Interviewer: The target is a DUF2087 domain-containing protein from Unaquatrovirus: MYQNKIYRVTFLIKQLLEFRVIKKSDWEVFDMSPEMDNKTIMRDIAEIKRLMKDIYGYELVYNRNENHYELR

The starting nanobody, numbered sequentially along its chain, is: QVQLVETGGGLVQAGGSLRLSCATSGFISNVLREGWYRQAPGKERELVASIILGRFINYADSVKGRFTISRDNAKNTISLEMNSLKPDDTAVYYCNILTRGRGRENNWGQGTQVTVSS

The two are predicted to dock like this:
Amino acid sequence: MYQNKIYRVTFLIKQLLEFRVIKKSDWEVFDMSPEMDNKTIMRDIAEIKRLMKDIYGYELVYNRNENHYELR
Amino acid sequence: QVQLVETGGGLVQAGGSLRLSCATSGFISNVLREGWYRQAPGKERELVASIILGRFINYADSVKGRFTISRDNAKNTISLEMNSLKPDDTAVYYCNILTRGRGRENNWGQGTQVTVSS
């Protein structure tokens, strides 16, 4: 079964706006993992980063100490 | 905490059918993903079938066309109908519900053994 990218990215954006952080393990909702799906996860993150800046003016920044991305 | 109880496992001959059921404790809100996973001895746990965000059904390639996942909201159960069973389907089958609580919460059942003889 194929997962719709629009639904996947929209859900992840909703999570990010609510919790102000997102991490690669959040893709687990879609039965994805960094070990198996890193290219797709990173592509989604790049798109989310662009949308956060273009639509909301937010910067999505990687926090190395917490190992997550956060809105600033 | 969500409690999950699997039933319906057992021994069946190849070509046979089984229906697994997963009863959930009470009404559960904020379900992100729910489904069935399996683990054969010496192997990693793998996806069998899942329902994502209550809308998208995801099947492992090895079970497509043979297995059907469904949810009964009135009974708070998740079912896996397994047809045309093969010896390679032999595994412990686990029900899993991923919810959003204070973080992400994975809830696993104890598992039910499915054994398919040739």

Designer: Nothing here is measured in a lab; both the structures and the effects of edits are computed.

Interviewer: What does the nanobody's F56S+R104H do in the first round?

Designer: Predicted affinity falls sharply. Phe56 in CDR2 rests on target Tyr7, and Arg104 in CDR3 forms a salt bridge with target Asp26. The variant cannot be placed reliably. Losing either the large hydrophobic side chain or the dependable positive charge could be responsible.

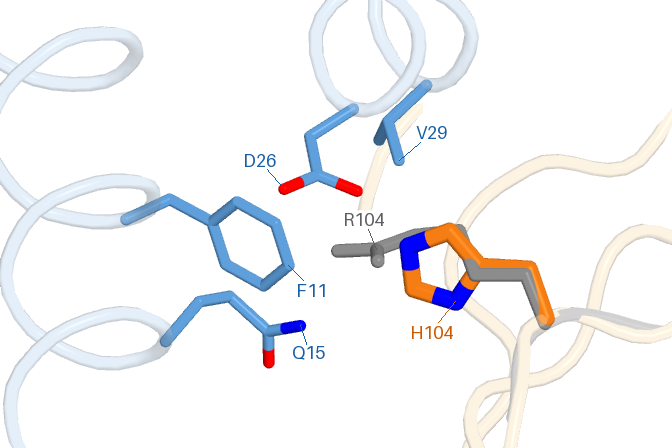
R104H laid onto the parent's pose near target Phe11, Gln15, Asp26 and Val29, with the old side chain gray, the new one orange and target residues blue. These views use one predicted model apiece and draw its polar contacts as dashes; some don't hold up in repeat predictions, and the text doesn't count them.

Interviewer: And L32W+R33S, in CDR1?

Designer: The modelled interaction gets weaker. Leu32 sits against target Phe11 and Val29, while Arg33 pairs with target Asp31 and hydrogen-bonds to the Glu28 backbone. No dependable pose emerges. Tryptophan may be too bulky, and serine cannot make a salt bridge.

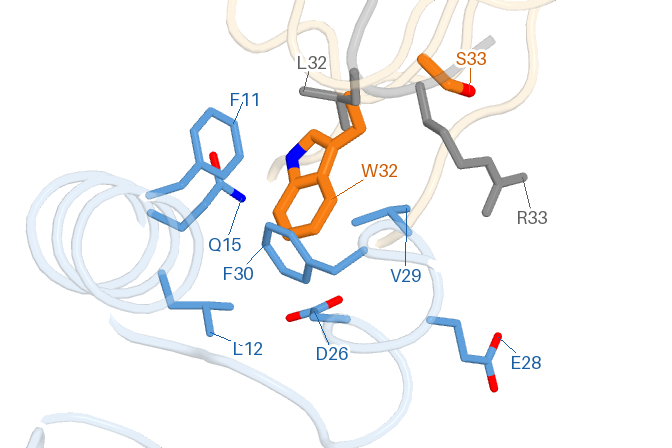
L32W+R33S near target Phe11, Glu28, Val29 and Phe30.

Interviewer: How about I52N+Y59V+R100M?

Designer: It badly underperforms in silico, and its placement is uncertain. In the parent sequence, Ile52 contacts target Phe30, Tyr59 has no steady partner, and Arg100 pairs with target Glu18 and leans on Phe19, despite the like charge of nearby Lys14. Both hydrophobic packing and charge pairing may suffer.

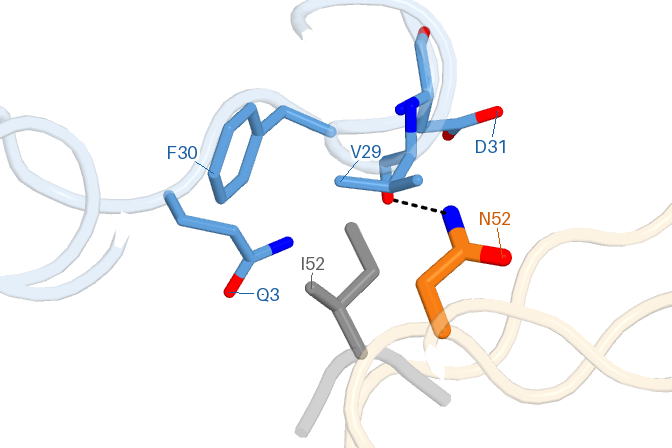
I52N near target Val29, Phe30 and Asp31.

Interviewer: What happens with L53S+F56V?

Designer: The pair is predicted to impair binding severely. Leu53 nestles among target Phe11, Val29 and Phe30, and Phe56 meets target Tyr7. Shrinking both probably leaves that greasy surface poorly covered, though no trustworthy pose shows it.

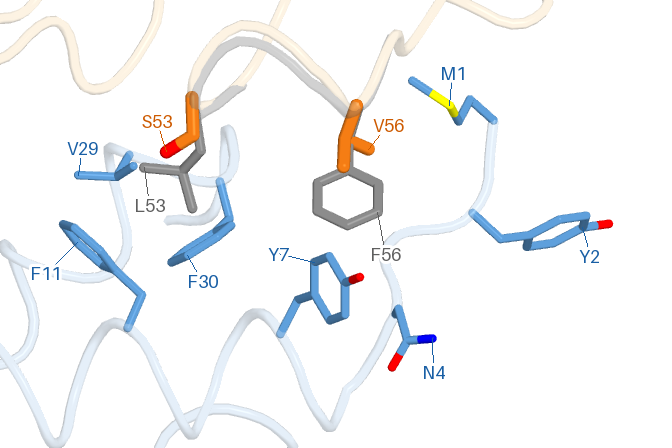
L53S+F56V laid onto the parent's pose near target Tyr7, Phe11, Val29 and Phe30.

Interviewer: And F56L alone?

Designer: Predicted affinity rises, so this becomes the parent sequence. Leu56 keeps the contact with target Tyr7 and adds Asn4, while the nanobody's Arg104 gains a hydrogen bond to target Gln15. An aromatic ring seems unnecessary here; leucine may fit the helix better while staying hydrophobic.

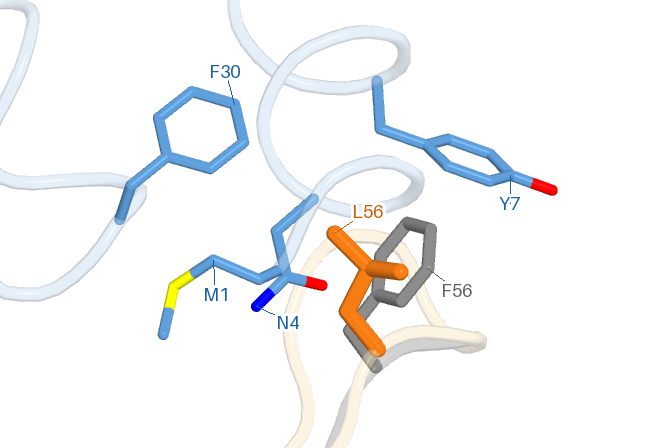
F56L near target Asn4, Tyr7 and Phe30.

Interviewer: What about R55V+R104Y?

Designer: The modelled interaction gets stronger, and both edits carry forward. Arg55 only grazes target Tyr7, whereas Val55 packs against it. Tyr104 trades arginine's bonds to target Gln15 and Asp26 for packing on Asp26 and Val29. Leu56 also reaches target Phe30. Broader nonpolar contact plausibly outweighs the lost salt bridge, but neither edit can be credited alone.

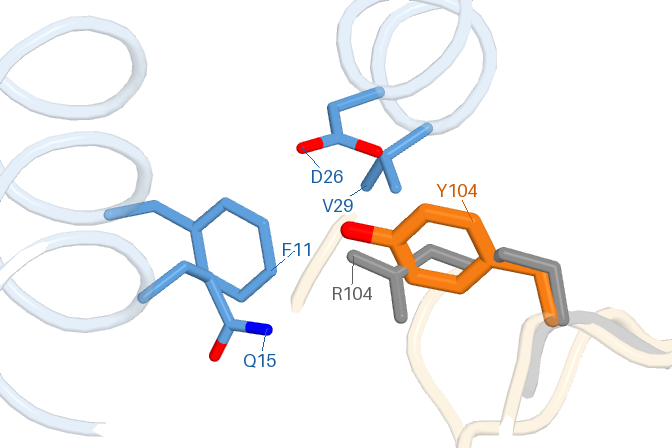
R104Y near target Phe11, Gln15, Asp26 and Val29.

Interviewer: How does I52F+L53I+N58R fare?

Designer: Predicted affinity drops steeply, with no reliable pose. In the parent sequence, Ile52 and Leu53 together cover target Phe11, Val29 and Phe30, and Asn58 now hydrogen-bonds to target Asp31. Two edits stay hydrophobic and arginine complements aspartate's charge, so size and shape may be the problem.

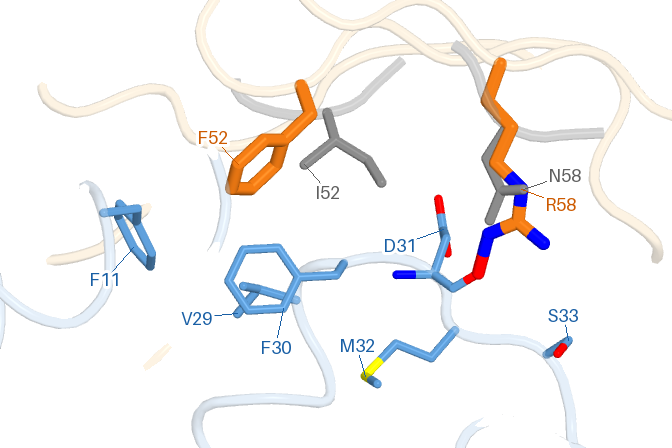
I52F+N58R near target Val29, Phe30 and Asp31.

Interviewer: What does S29P+G103E do?

Designer: It outperforms the parent sequence in silico and replaces it. Neither nanobody position touches the target steadily, before or after, so contacts don't explain this. Adding proline to CDR1 and removing glycine from CDR3 might stiffen the loops.

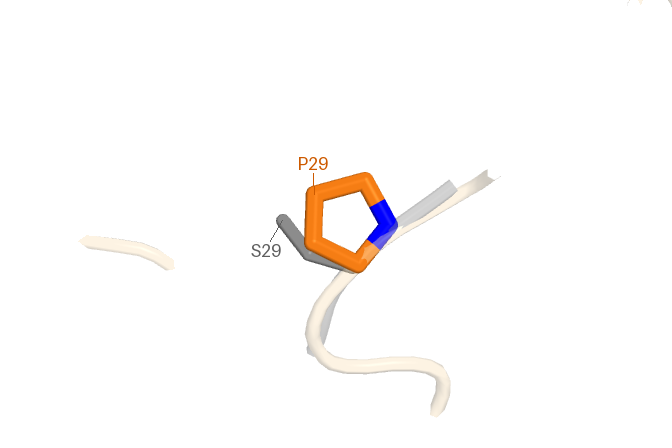
S29P, with no target residue close enough to draw.

Interviewer: And V55M+N58Y+R100H?

Designer: The modelled interaction gets much weaker, and the pose is unresolved. These edits replace Val55 against target Tyr7, Asn58 bonded to target Asp31, and Arg100, which now hydrogen-bonds to target Gln15 and lies on Phe19. With three contacting residues changed, the cause can't be singled out.

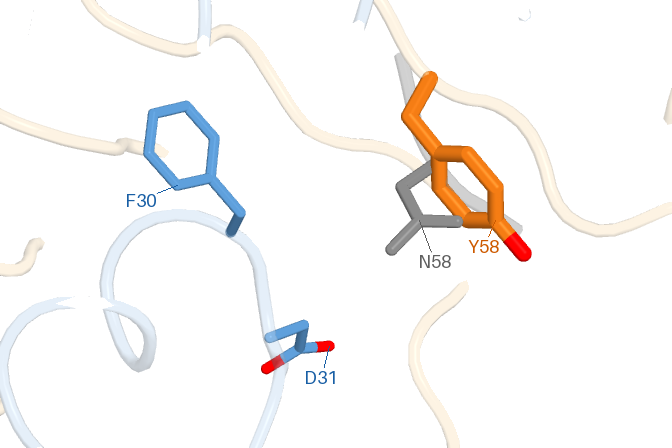
N58Y near target Phe30 and Asp31.

Interviewer: What about L32I+S50K?

Designer: They are predicted to impair binding. Ile32 keeps leucine's partners, target Phe11 and Val29. Lys50 turns serine's hydrogen bond to target Asp31 into a salt bridge, but the nanobody's Arg33, Tyr37 and Leu47 all lose their hold on that aspartate. New hydrogen bonds from Arg33 and Tyr104 apparently don't compensate. One long side chain may be displacing a whole network.

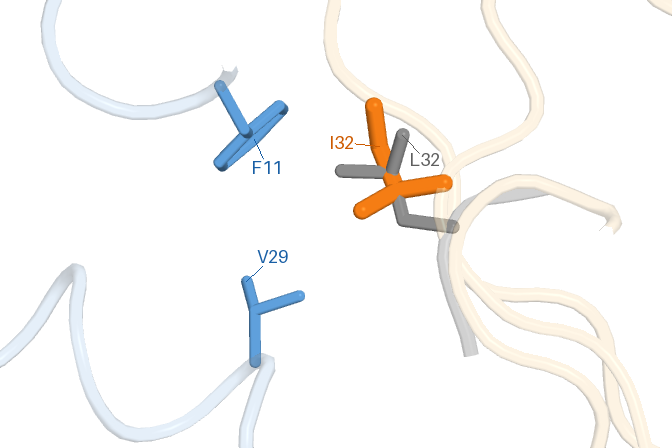
L32I near target Phe11 and Val29.

Interviewer: How does I52V fare?

Designer: Predicted affinity falls. Val52 still touches target Val29 and Phe30, but the nanobody's Asn58 loses its hydrogen bond to target Asp31. Isoleucine's extra carbon may help seat CDR2 so that this bond can form.

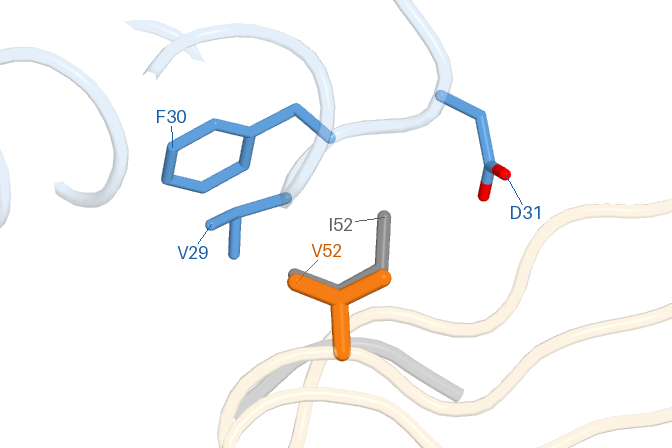
I52V near target Val29, Phe30 and Asp31.

Interviewer: And L32I+S50M?

Designer: This underperforms in silico. Ile32 retains leucine's contacts, but Met50 only brushes target Asp31, where serine made a hydrogen bond. Arg33 and Tyr37 lose their bonds to Asp31, and Arg33 shifts from the target's Glu28 backbone to Val29's. Arg100 gains a salt bridge with target Asp26, and Tyr104 reaches target Phe11. Both long replacements for Ser50 seem to disturb the Asp31 network, although L32I accompanies each and could contribute.

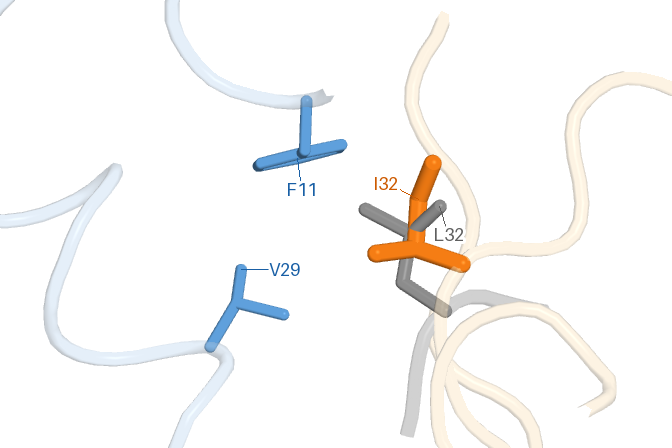
L32I beside target Phe11 and Val29.

Interviewer: What does E105Y do?

Designer: Predicted affinity is essentially unchanged, and the parent sequence keeps Glu105. Neither side chain at this CDR3 position makes steady contact with the target, which probably explains the indifference.

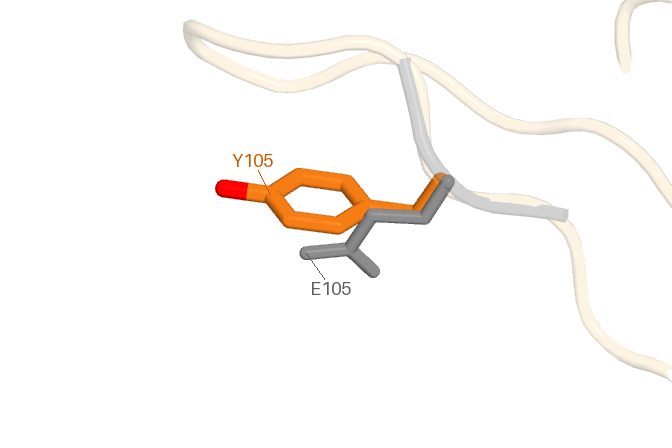
E105Y, with no target residue close enough to draw.

Interviewer: How about I57L+T99S+G101I?

Designer: The trio is predicted to improve binding and joins the parent sequence. Nanobody positions 57 and 99 still lack steady contacts, and Ile101, like glycine, only skims target Phe19. However, Tyr104 gains a hydrogen bond to target Asp26, suggesting an indirect adjustment of CDR3 that can't be assigned to one edit.

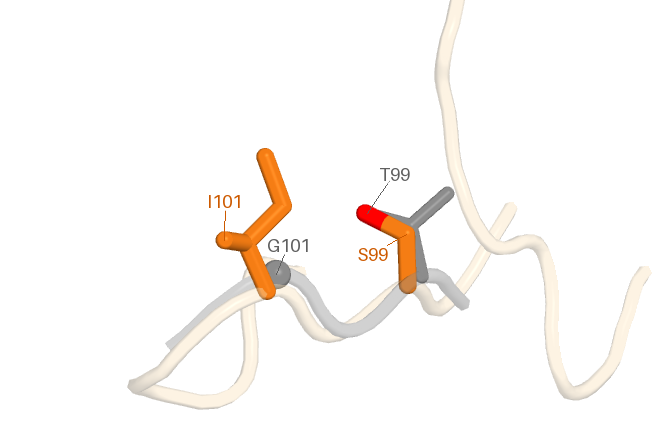
G101I+T99S, with no target residue close enough to draw.

Interviewer: And N58F?

Designer: The modelled interaction gets far weaker. Phe58 lies against target Met1 instead of hydrogen-bonding to Asp31, and framework Tyr37 loses its bond to Asp31 too. A ring cannot replace the amide's hydrogen bond, and this lone edit suggests that the polar network matters more than the new packing.

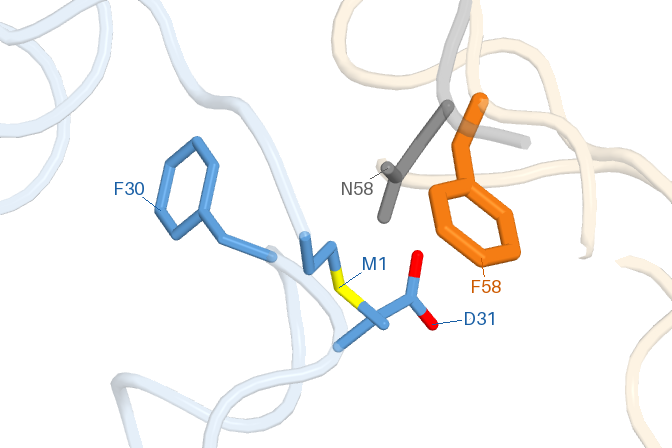
N58F near target Met1, Phe30 and Asp31.

Interviewer: What happens with L32D+R102T?

Designer: Predicted affinity falls a long way. Asp32 still sits against target Phe11 and Val29, and Thr102 loses arginine's faint touch on target Phe19. Arg33 and Leu98 gain packing on target Val29 and Glu28, respectively, while Tyr104 loses its hydrogen bond to target Asp26. Burying a charge against nonpolar residues is the likelier cost, though it isn't isolated.

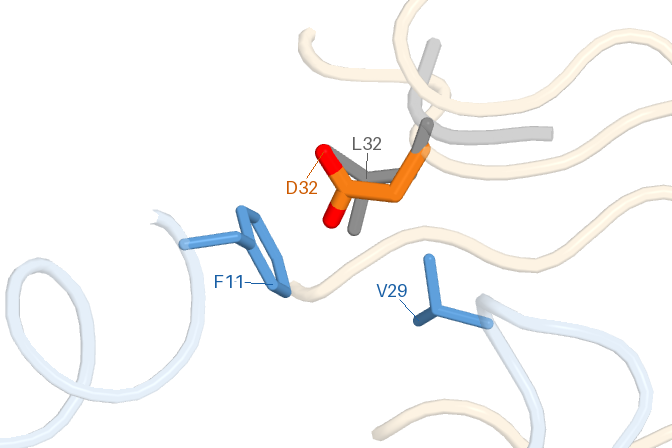
L32D near target Phe11 and Val29.

Interviewer: What about R33L+V55E+I101G?

Designer: It underperforms heavily in silico and yields no credible pose. Leucine cannot reproduce Arg33's bonds to target Asp31 and the Glu28 backbone. Glutamate puts charge where Val55 meets target Tyr7, and glycine removes a side chain that only grazes target Phe19. Any of these could contribute.

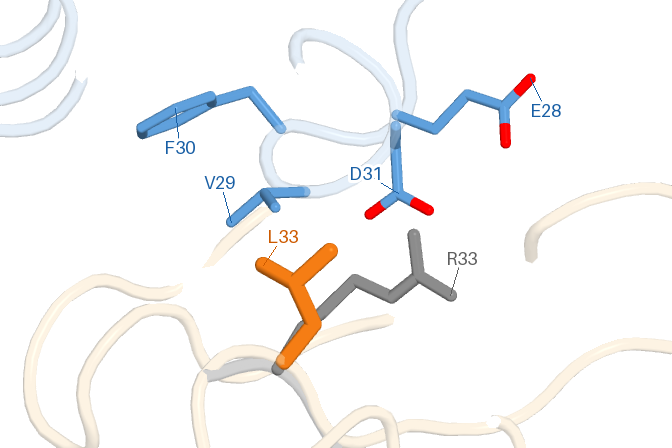
R33L laid onto the parent's pose near target Glu28, Val29, Phe30 and Asp31.

Interviewer: How does I52V fare on the present parent sequence?

Designer: Again, the modelled interaction gets weaker. Valine keeps the contacts with target Val29 and Phe30, yet Asn58 once more loses target Asp31. Seeing this in two backgrounds supports a link between packing at position 52 and that hydrogen bond.

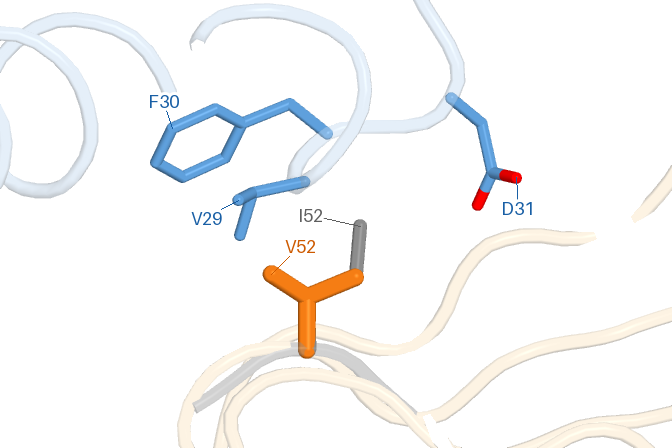
I52V beside target Val29, Phe30 and Asp31.

Interviewer: And S50K+N58M+Y104F?

Designer: They are predicted to impair binding greatly, and the variant has no settled placement. Ser50 and Asn58 both hydrogen-bond to target Asp31, and Tyr104 bonds to target Asp26. Phenylalanine keeps the ring but lacks the hydroxyl, so three polar contacts are plausibly disrupted together.

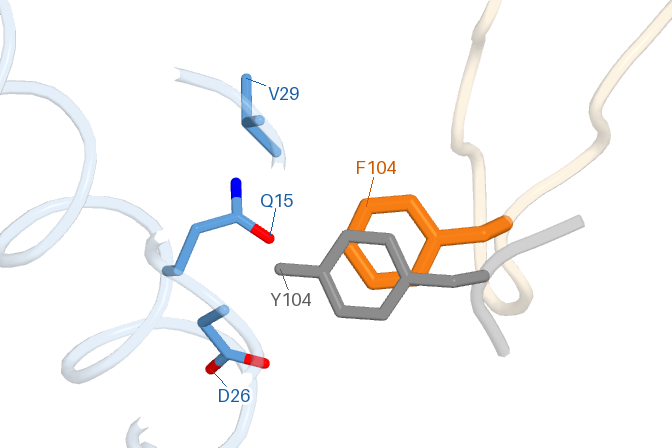
Y104F near target Gln15, Asp26 and Val29.

Interviewer: Which design comes out best overall?

Designer: The one carrying S29P+R55V+F56L+I57L+T99S+G101I+G103E+R104Y. It far outperforms the starting nanobody in silico, with a confidently modelled interface.

Its sequence is: QVQLVETGGGLVQAGGSLRLSCATSGFIPNVLREGWYRQAPGKERELVASIILGVLLNYADSVKGRFTISRDNAKNTISLEMNSLKPDDTAVYYCNILSRIREYENNWGQGTQVTVSS

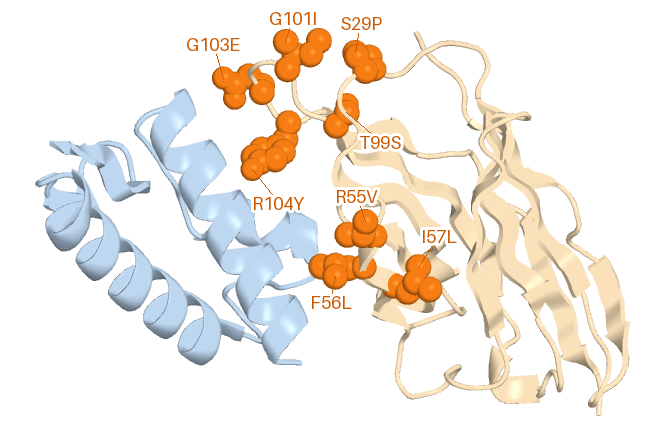
The whole final complex, with the target pale blue, the nanobody pale orange and side chains that differ from the start as orange spheres.

Interviewer: What does this target want from a binder?

Designer: The predictions favor well-fitted aliphatic side chains over the target's Tyr7, Phe11, Val29 and Phe30. On the nanobody, that means Leu32, Ile52, Leu53, Val55, Leu56 and Leu98. Shape seems to matter, since leucine beats phenylalanine at 56 and isoleucine beats valine at 52.

They also favor a polar network around target Asp31: a salt bridge from Arg33 and hydrogen bonds from Tyr37, Ser50 and Asn58, with Leu47 packed alongside. In CDR3, Tyr104 offers both a ring and a hydroxyl to target Asp26, while Arg100 rests on target Phe19.

They disfavor bulky replacements at 50 and 58, losing Arg33, and charged or small polar side chains on the hydrophobic patch, though much of that evidence comes from combined edits. Above all, they suggest avoiding any new contact that comes at the cost of the network around target Asp31.